A tyrosine on one helix of the target, a DUF1273 domain-containing protein from Bacillota, offered a broad aromatic face and a hydroxyl to the starting nanobody. Binding and structures here were predicted computationally, not measured in any assay.

Target sequence: MRKTCALTGHRELSPDFDKNTLYDRLEEMIRSGCDRFLCGMAAGFDLAALECLVDLREKYRITLVACVPYLGQERGFPEPEKERYRRLMGMCDEKVILAGRYEAGCLLLRNRYMAVRADVVLAYCERGHGGTAYTVRYAQQHGVPVEFVKFHQKKED

Starting nanobody, numbered sequentially rather than by an antibody scheme: EVQLVESGGGQVETGGSLRLSCQASGSTFPPLLMAWFRQRPGKEREFVATIIIIFGVTTYGSSVKGRFTISRDNAKSTVYLQMNSLKPEDTAVYYCYANWKRGSSWGQGTQVTVSS

Predicted structure:
């Protein structure tokens, strides 16, 4: 069965963040039936996950969808993240543009759109407040399953 | 495959009005979002307006806000663009765009020409 997975996570990554763990988790999502991934294109988790998915294209046929809250989203990013954003945007198969410029509430609107369009949400959420926590609750309220990715100290062998 | 058919384009004088329509066919489900984009002569395709059907929310490009209104037919997968107070700068090919849970489609476009 083919499923759509929406990605949500914090813009600031904890020191325990591990891109290899994220890669493995995303591969698990693909193997469980996800072939379409929605990315909100925010700095932090979103772009890291999208990089993992670009790498996973070497092994799997998957569709990457950029869900852009407004044109010019990257303007306020740090310079390394602006370059990362532009490169990854060029690798997405589809783009959904929710607003032509910043409008109050457009980030939450993007998050809601992603949640209701998805069959499952993969969340990196360490706090009970903020946009990621809101997206998790919104998905749950609308009957969309939420799965979590956790980043802990490296597992002892 | 879903098909989008635009209509309502034509010529109009500055200050005039036109109403574009876009009918989606080939799907049993309504789209999640419909939008209008336009391509002005020598320019890249640009955002005009979006209706996010599942939320009943509309958004507009800054150059058309207050003059253009996007709406939809409750009974059908049809979206409209009411264009008022038209300016020569609004001369463009207008494209309908629709997004479903599993994909998106573009229309062929309809020409709008605003004369001085």
């Amino acid at each position: 069965m083919r499923k759509t997975c929406a990605l949500t996570g914090h813009r600031e990554l904890s020191p325990d963040f591990d891109k290899n763990t994220l890669y493995d988790r995303l591969e698990e999502m693909i193997r469980s039936g996800c072939d379409r991934f929605l990315c909100g294109m925010a700095a932090g988790f979103d772009l890291a996950a999208l990089e993992c998915l670009v790498d996973l294209r070497e092994k799997y046929r998957i569709t990457l969808v950029a869900c852009v809250p407004y044109l010019g989203q990257e303007r306020g990013f740090p310079e390394p993240e602006k370059e990362r954003y532009r490169r990854l945007m060029g690798m997405c198969d589809e783009k959904v543009i929710l607003a032509g410029r910043y409008e109050a509430g457009c980030l939450l609107l993007r998050n809601r759109y992603m949640a209701v369009r998805a069959d499952v949400v993969l969340a990196y959420c360490e706090r009970g407040h903020g946009g990621t926590a809101y997206t998790v609750r919104y998905a749950q309220q609308h009957g969309v399953p939420v799965e979590f990715v956790k980043f802990h100290q490296k597992k002892e062998d | 495959e879903v098909q989008l058919v635009e209509s309502g384009g034509g010529q109009v004088e500055t200050g005039g009005s036109l109403r574009l329509s876009c009918q989606a066919s080939g799907s049993t489900f309504p789209p999640l979002l419909m939008a209008w984009f336009r391509q002005r002569p020598g320019k890249e395709r640009e955002f005009v307006a979006t209706i996010i059907i599942i939320f009943g929310v509309t958004t507009y490009g800054s150059s058309v806000k207050g003059r253009f209104t996007i709406s939809r037919d409750n009974a059908k997968s049809t979206v409209y663009l009411q264009m008022n107070s038209l300016k020569p700068e609004d001369t463009a090919v207008y494209y309908c765009y629709a997004n479903w849970k599993r994909g998106s489609s573009w229309g062929q476009g309809t020409q709008v020409t605003v004369s001085s």

That tyrosine, the target's Tyr113, was met by all three of the nanobody's CDR loops, while framework phenylalanines lay against the target's Ile97, Ala99 and Gly100. Every replacement was made in the nanobody, on the baseline, meaning the best design up to that point.

As a variant of the baseline, Val57Ile with Asn99Glu was predicted to be a far weaker binder. In CDR2, Val57 had rested on the target's Leu109, and in CDR3, Asn99 had hydrogen-bonded to its Tyr113. No reliable pose emerged. The longer, charged glutamate may have been unable to reproduce that bond.

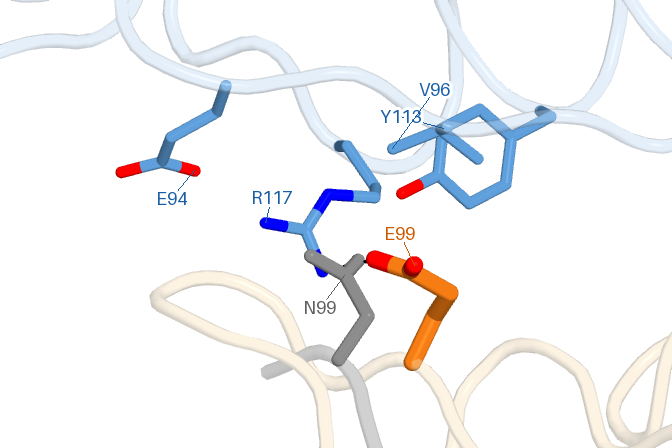
Asn99Glu near the target's Val96 and Tyr113, with the old side chain gray, the new one orange and target residues blue. Dashes in these pictures mark polar contacts in a single prediction; some don't hold up in repeat predictions, and the text doesn't count them.

For Phe55His with Asn99Leu, predicted binding went sharply downward. Phe55 of CDR2 had lain against the target's Leu109, Arg112 and Tyr113. Histidine is smaller and more polar, and leucine lacks asparagine's hydrogen-bonding amide, so either could explain why the complex had no dependable arrangement.

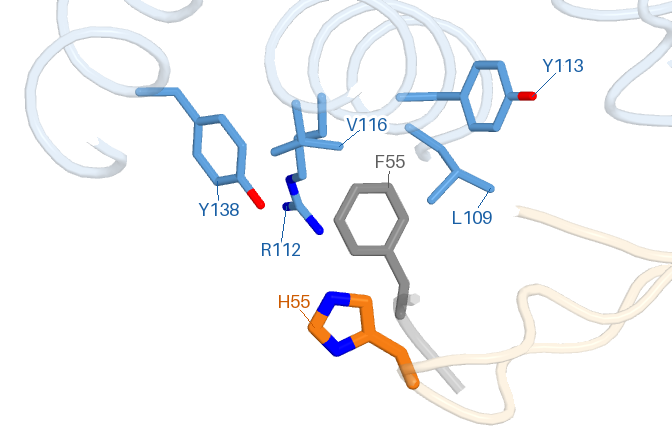
Phe55His, overlaid on the baseline pose, with the target's Leu109, Arg112 and Tyr113.

Ile52Pro with Arg102Asn produced much weaker predicted binding. Ile52 of CDR2 had packed against the target's Leu98 and Leu109, whereas Arg102 of CDR3 only grazed its Arg2 and Arg36. The variant could not be placed with confidence, perhaps because proline removed hydrophobic reach and constrained the backbone.

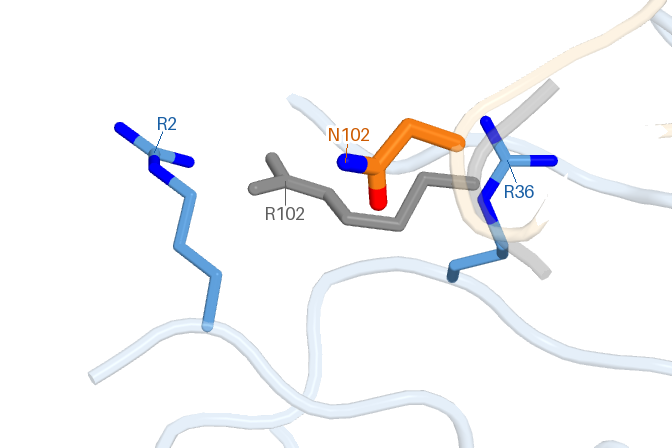
Arg102Asn, overlaid on the baseline pose, with the target's Arg2 and Arg36.

The computed verdict on Leu32Arg with Leu33Phe was far worse. Both CDR1 leucines had leaned on the target's Tyr113, and Leu32 also on its Arg117. With no credible pose, charge repulsion at 32 and crowding at 33 remained only plausible explanations.

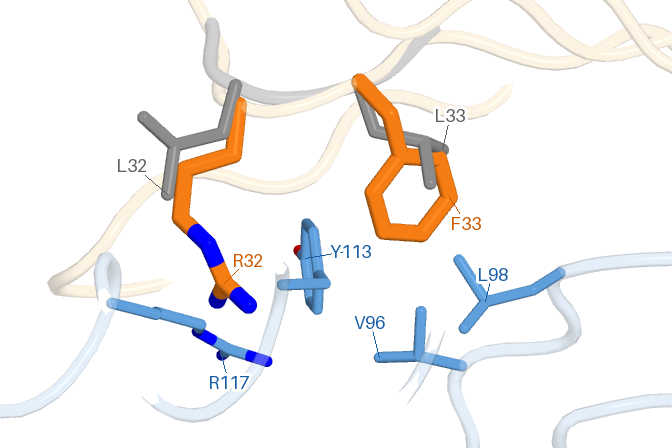
Leu32Arg and Leu33Phe, overlaid on the baseline pose, with the target's Tyr113 and Arg117.

Thr59Asn with Asn99Tyr made a far weaker predicted binder. Thr59 of CDR2 had hydrogen-bonded to the backbone of the target's Leu98, and Asn99 to its Tyr113. Both bonding side chains grew, and the pose became uncertain. Position 99 had now lost with acidic, aliphatic and aromatic substitutes, though always alongside another replacement.

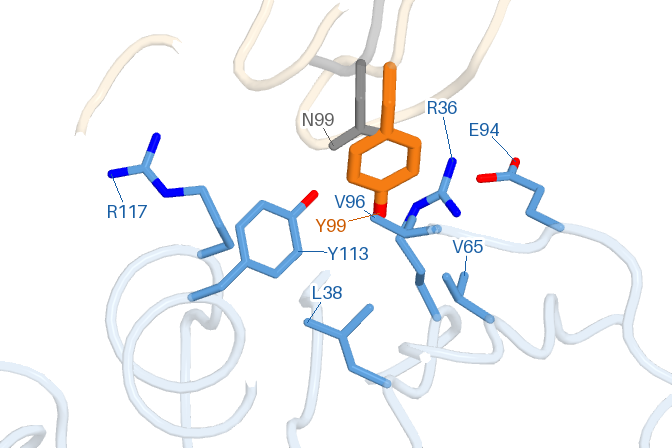
Asn99Tyr among the target's Glu94, Val96, Tyr113 and Arg117.

With Thr50Ser and Ile52Ser, expected binding fell steeply. Thr50 of CDR2 had merely brushed the target's Ile97, so stripping Ile52's hydrocarbon away from the target's Leu98 and Leu109 seemed the likelier cause. No trustworthy pose was available to confirm it.

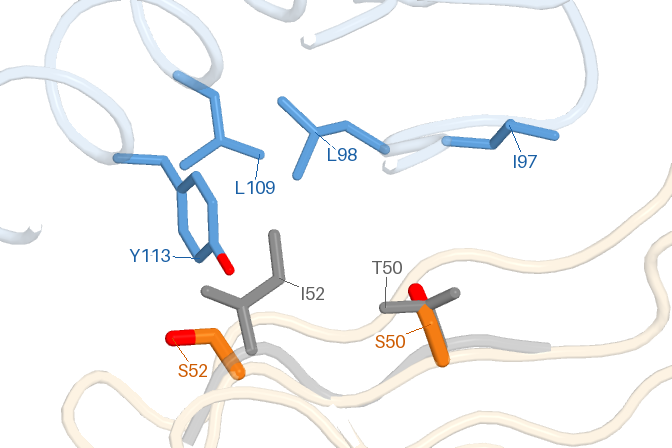
Thr50Ser and Ile52Ser, overlaid on the baseline pose, with the target's Ile97, Leu98 and Leu109.

Tyr97Gln with Trp100Asp, both in CDR3, gave much tighter predicted binding and became the baseline. Tyr97 had hardly reached the target's Lys95 and Val96, but Gln97 hydrogen-bonded to the Lys95 backbone, a natural use for an amide beside a strand. Asp100 bonded through its own backbone to the target's Arg117, which tryptophan had only skimmed. Elsewhere, Leu33 gained the target's Val96, Thr59 moved its bond from the target's Leu98 to Gly100, and Asn99 lost its bond to the target's Tyr113.

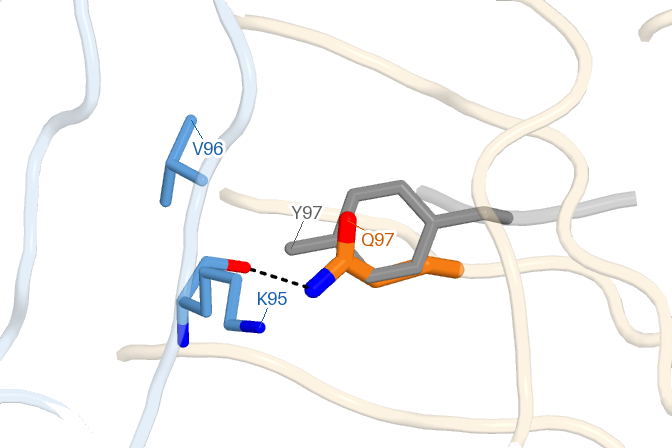
Tyr97Gln beside the target's Lys95 and Val96.

Leu33Trp with Val57Phe came out far worse in the prediction. Leu33 had fitted against the target's Val96 and Tyr113, and Val57 against its Leu109. Large rings probably overfilled one or both spaces, and no convincing pose was found.

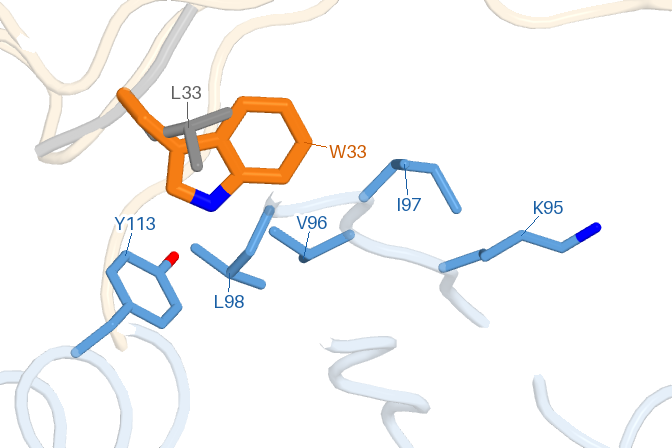
Leu33Trp, overlaid on the baseline pose, with the target's Val96 and Tyr113.

The variant carrying Asp100Glu and Ser104Pro was a weaker predicted binder. Glu100 kept the backbone bond to the target's Arg117. In CDR3, Pro104 still touched the target's Glu94 but lost serine's backbone bond to it, consistent with proline having no amide hydrogen. Gln97's bond to the target's Lys95 also disappeared, although Lys101 gained a salt bridge to the target's Asp119.

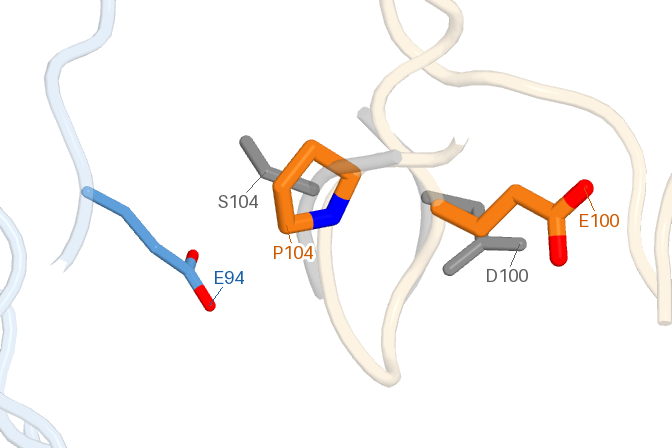
Asp100Glu and Ser104Pro, with the target's Glu94.

For Leu33Lys with Ser104Tyr, modelled binding dropped a long way, and no pose was reliable. Lysine would have brought charge to Leu33's hydrophobic seat on the target's Val96 and Tyr113, while tyrosine may have been too bulky where Ser104 had bonded to the target's Glu94.

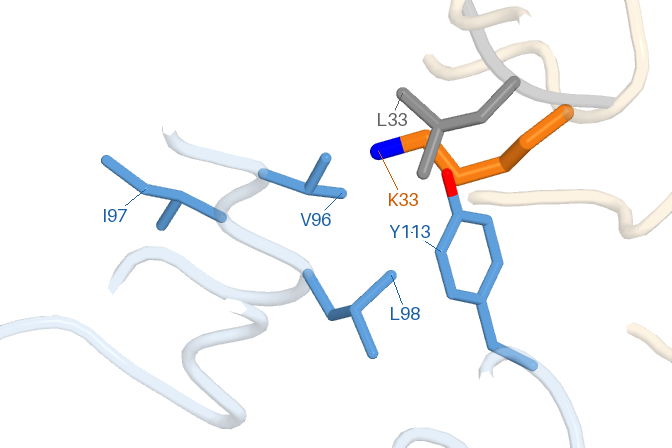
Leu33Lys near the target's Val96, Leu98 and Tyr113.

Phe55Tyr with Asp100Val resulted in much weaker computed binding. Tyr55 retained the target's Leu109 and Arg112 but lost its Tyr113, suggesting that the added hydroxyl displaced the ring. Val100 gave up the backbone bond to the target's Arg117. Leu32 also left the target's Tyr113, and Arg102 traded a backbone bond to the target's Arg36 for a salt bridge with its Asp35.

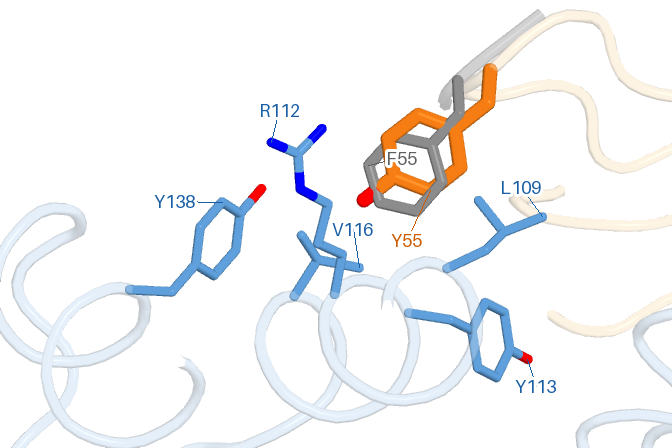
Phe55Tyr with the target's Leu109, Arg112 and Tyr113.

In a word, the prediction for Leu32Gly with Asp100Trp was better, and this variant became the baseline. Gly32 gave up leucine's packing on the target's Tyr113 and Arg117, and the restored Trp100 only grazed the target's Arg36 and Arg117. The gains lay elsewhere: Ile52 and Ile54 settled onto the target's Tyr113 and Asn99 onto its Val96, although Val57 left its Leu109. Removing bulk at 32 may have let CDR2 close in. Asp100 was evidently dispensable, which pointed to Gln97 as the lasting part of the earlier gain.

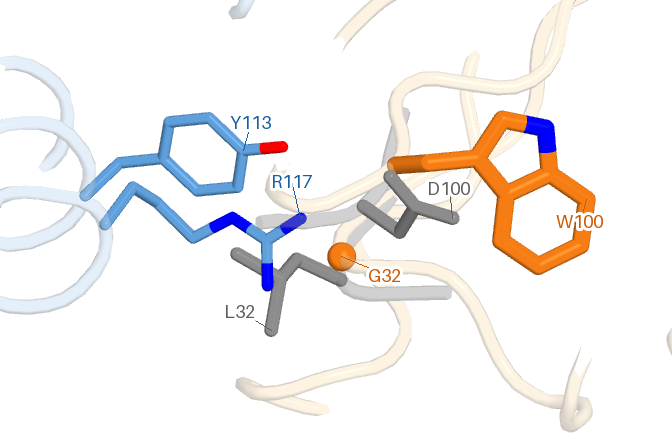
Leu32Gly and Asp100Trp, with the target's Tyr113 and Arg117.

Gly32Ser with Ile52Val was expected to bind more weakly than the baseline. Ser32 added packing on the target's Tyr113 and Arg117 and a hydrogen bond to the latter. The shorter Val52, however, held the target's Tyr113 while losing its Leu98 and Leu109, and both Leu33 and Asn99 came off the target's Val96. The lost hydrophobic packing seemed to outweigh the new contacts, even a salt bridge from Lys65 to the target's Glu103.

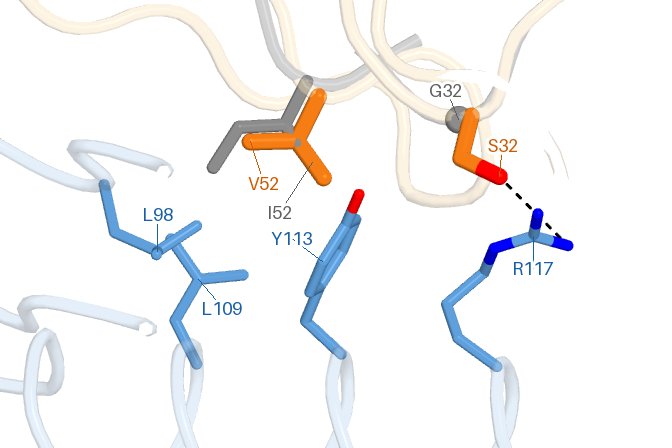
Gly32Ser and Ile52Val, with the target's Leu98, Leu109, Tyr113 and Arg117.

Under Phe55Met with Ser104Gly, predicted binding moved far downward. Met55 touched the same target residues as phenylalanine, Leu109, Arg112 and Tyr113, though a flexible chain may cover them less well than a ring. The clearer loss was at 104, where glycine kept neither of serine's hydrogen bonds, backbone or side chain, to the target's Glu94.

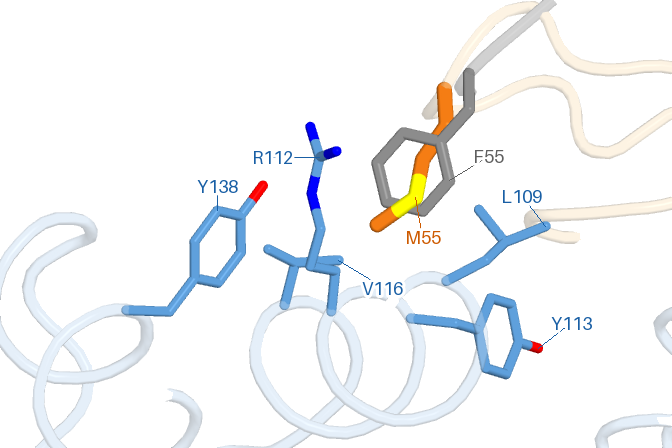
Phe55Met with the target's Leu109, Arg112 and Tyr113.

Thr59Ser with Gly103Phe yielded tighter predicted binding and became the baseline. Ser59 preserved threonine's contact with the target's Ala99 and its bond to the Gly100 backbone. Phe103 in CDR3, like glycine, scarcely met the target's Arg36 and Glu94, so these direct contacts did not explain the gain. Around them, Phe47, Val57 and Asn99 picked up packing on the target's Ala99, Leu109 and Tyr113 respectively, while Thr50 lost a bond to the target's Ile97 backbone.

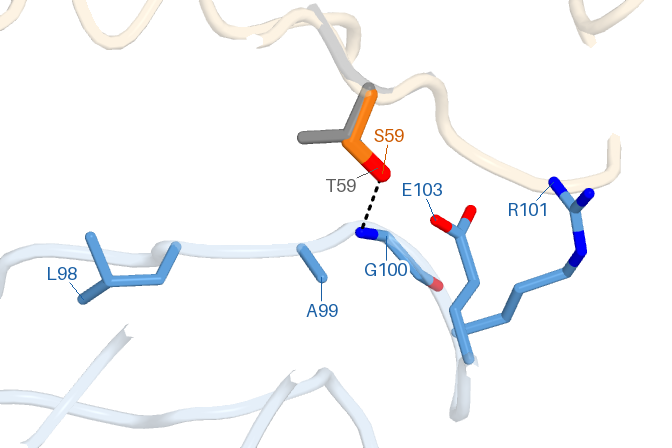
Thr59Ser beside the target's Leu98, Ala99 and Gly100.

Gly32Arg with Ile52Val was, by prediction, far worse. Arg32, like glycine, made only glancing contact, and Val52 kept the target's Leu98 but lost its Leu109 and Tyr113. Ile54's packing and Asn99's hydrogen bond on that tyrosine went too, despite new bonds from Lys101 and Arg102 to the target's Arg117 and Arg2. Valine again appeared too short to span the patch, and arginine may have unsettled a basic neighborhood.

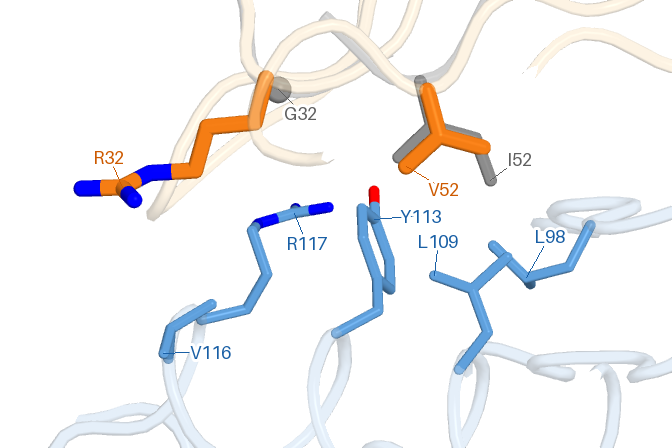
Gly32Arg and Ile52Val, with the target's Leu98, Leu109, Tyr113 and Arg117.

The best design overall carried Leu32Gly, Thr59Ser, Tyr97Gln and Gly103Phe, with Trp100 restored. It was predicted to bind far better than the starting nanobody, with a confidently modelled interface.

Its sequence: EVQLVESGGGQVETGGSLRLSCQASGSTFPPGLMAWFRQRPGKEREFVATIIIIFGVTSYGSSVKGRFTISRDNAKSTVYLQMNSLKPEDTAVYYCQANWKRFSSWGQGTQVTVSS

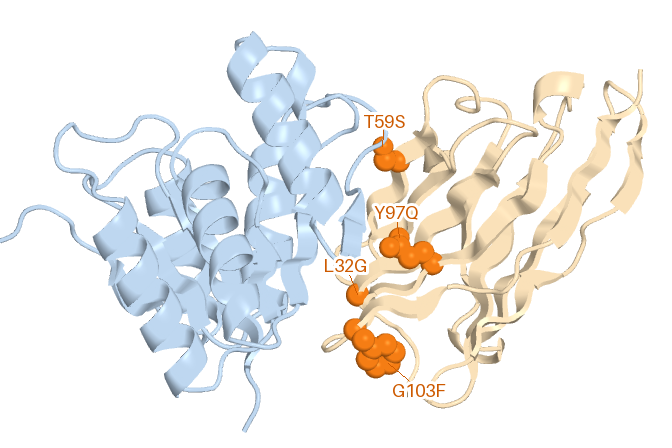
The final complex, with the target pale blue, the nanobody pale orange and side chains differing from the start as orange spheres.

Because replacements came in pairs, each preference was an inference. The predictions favored closely fitted hydrophobic cover for the target's Val96, Leu98, Leu109 and Tyr113, supplied by the nanobody's Leu33, Ile52, Ile54, Phe55 and Val57, with framework Phe37 and Phe47 on the target's Ile97. Around that core they favored compact polar groups: Ser59 for the target's Gly100 backbone, Gln97 for its Lys95 backbone, Asn99 for Tyr113 and Ser104 for Glu94. The nanobody's Lys101 and Arg102 supplied positive charge for the target's Asp119 and Asp35, and position 32 did best with no side chain. The predictions argued against arginine at 32, rings or charge at 33, shortening Ile52, enlarging Val57, and replacing Phe55, Asn99 or Ser104 with any substitute tried.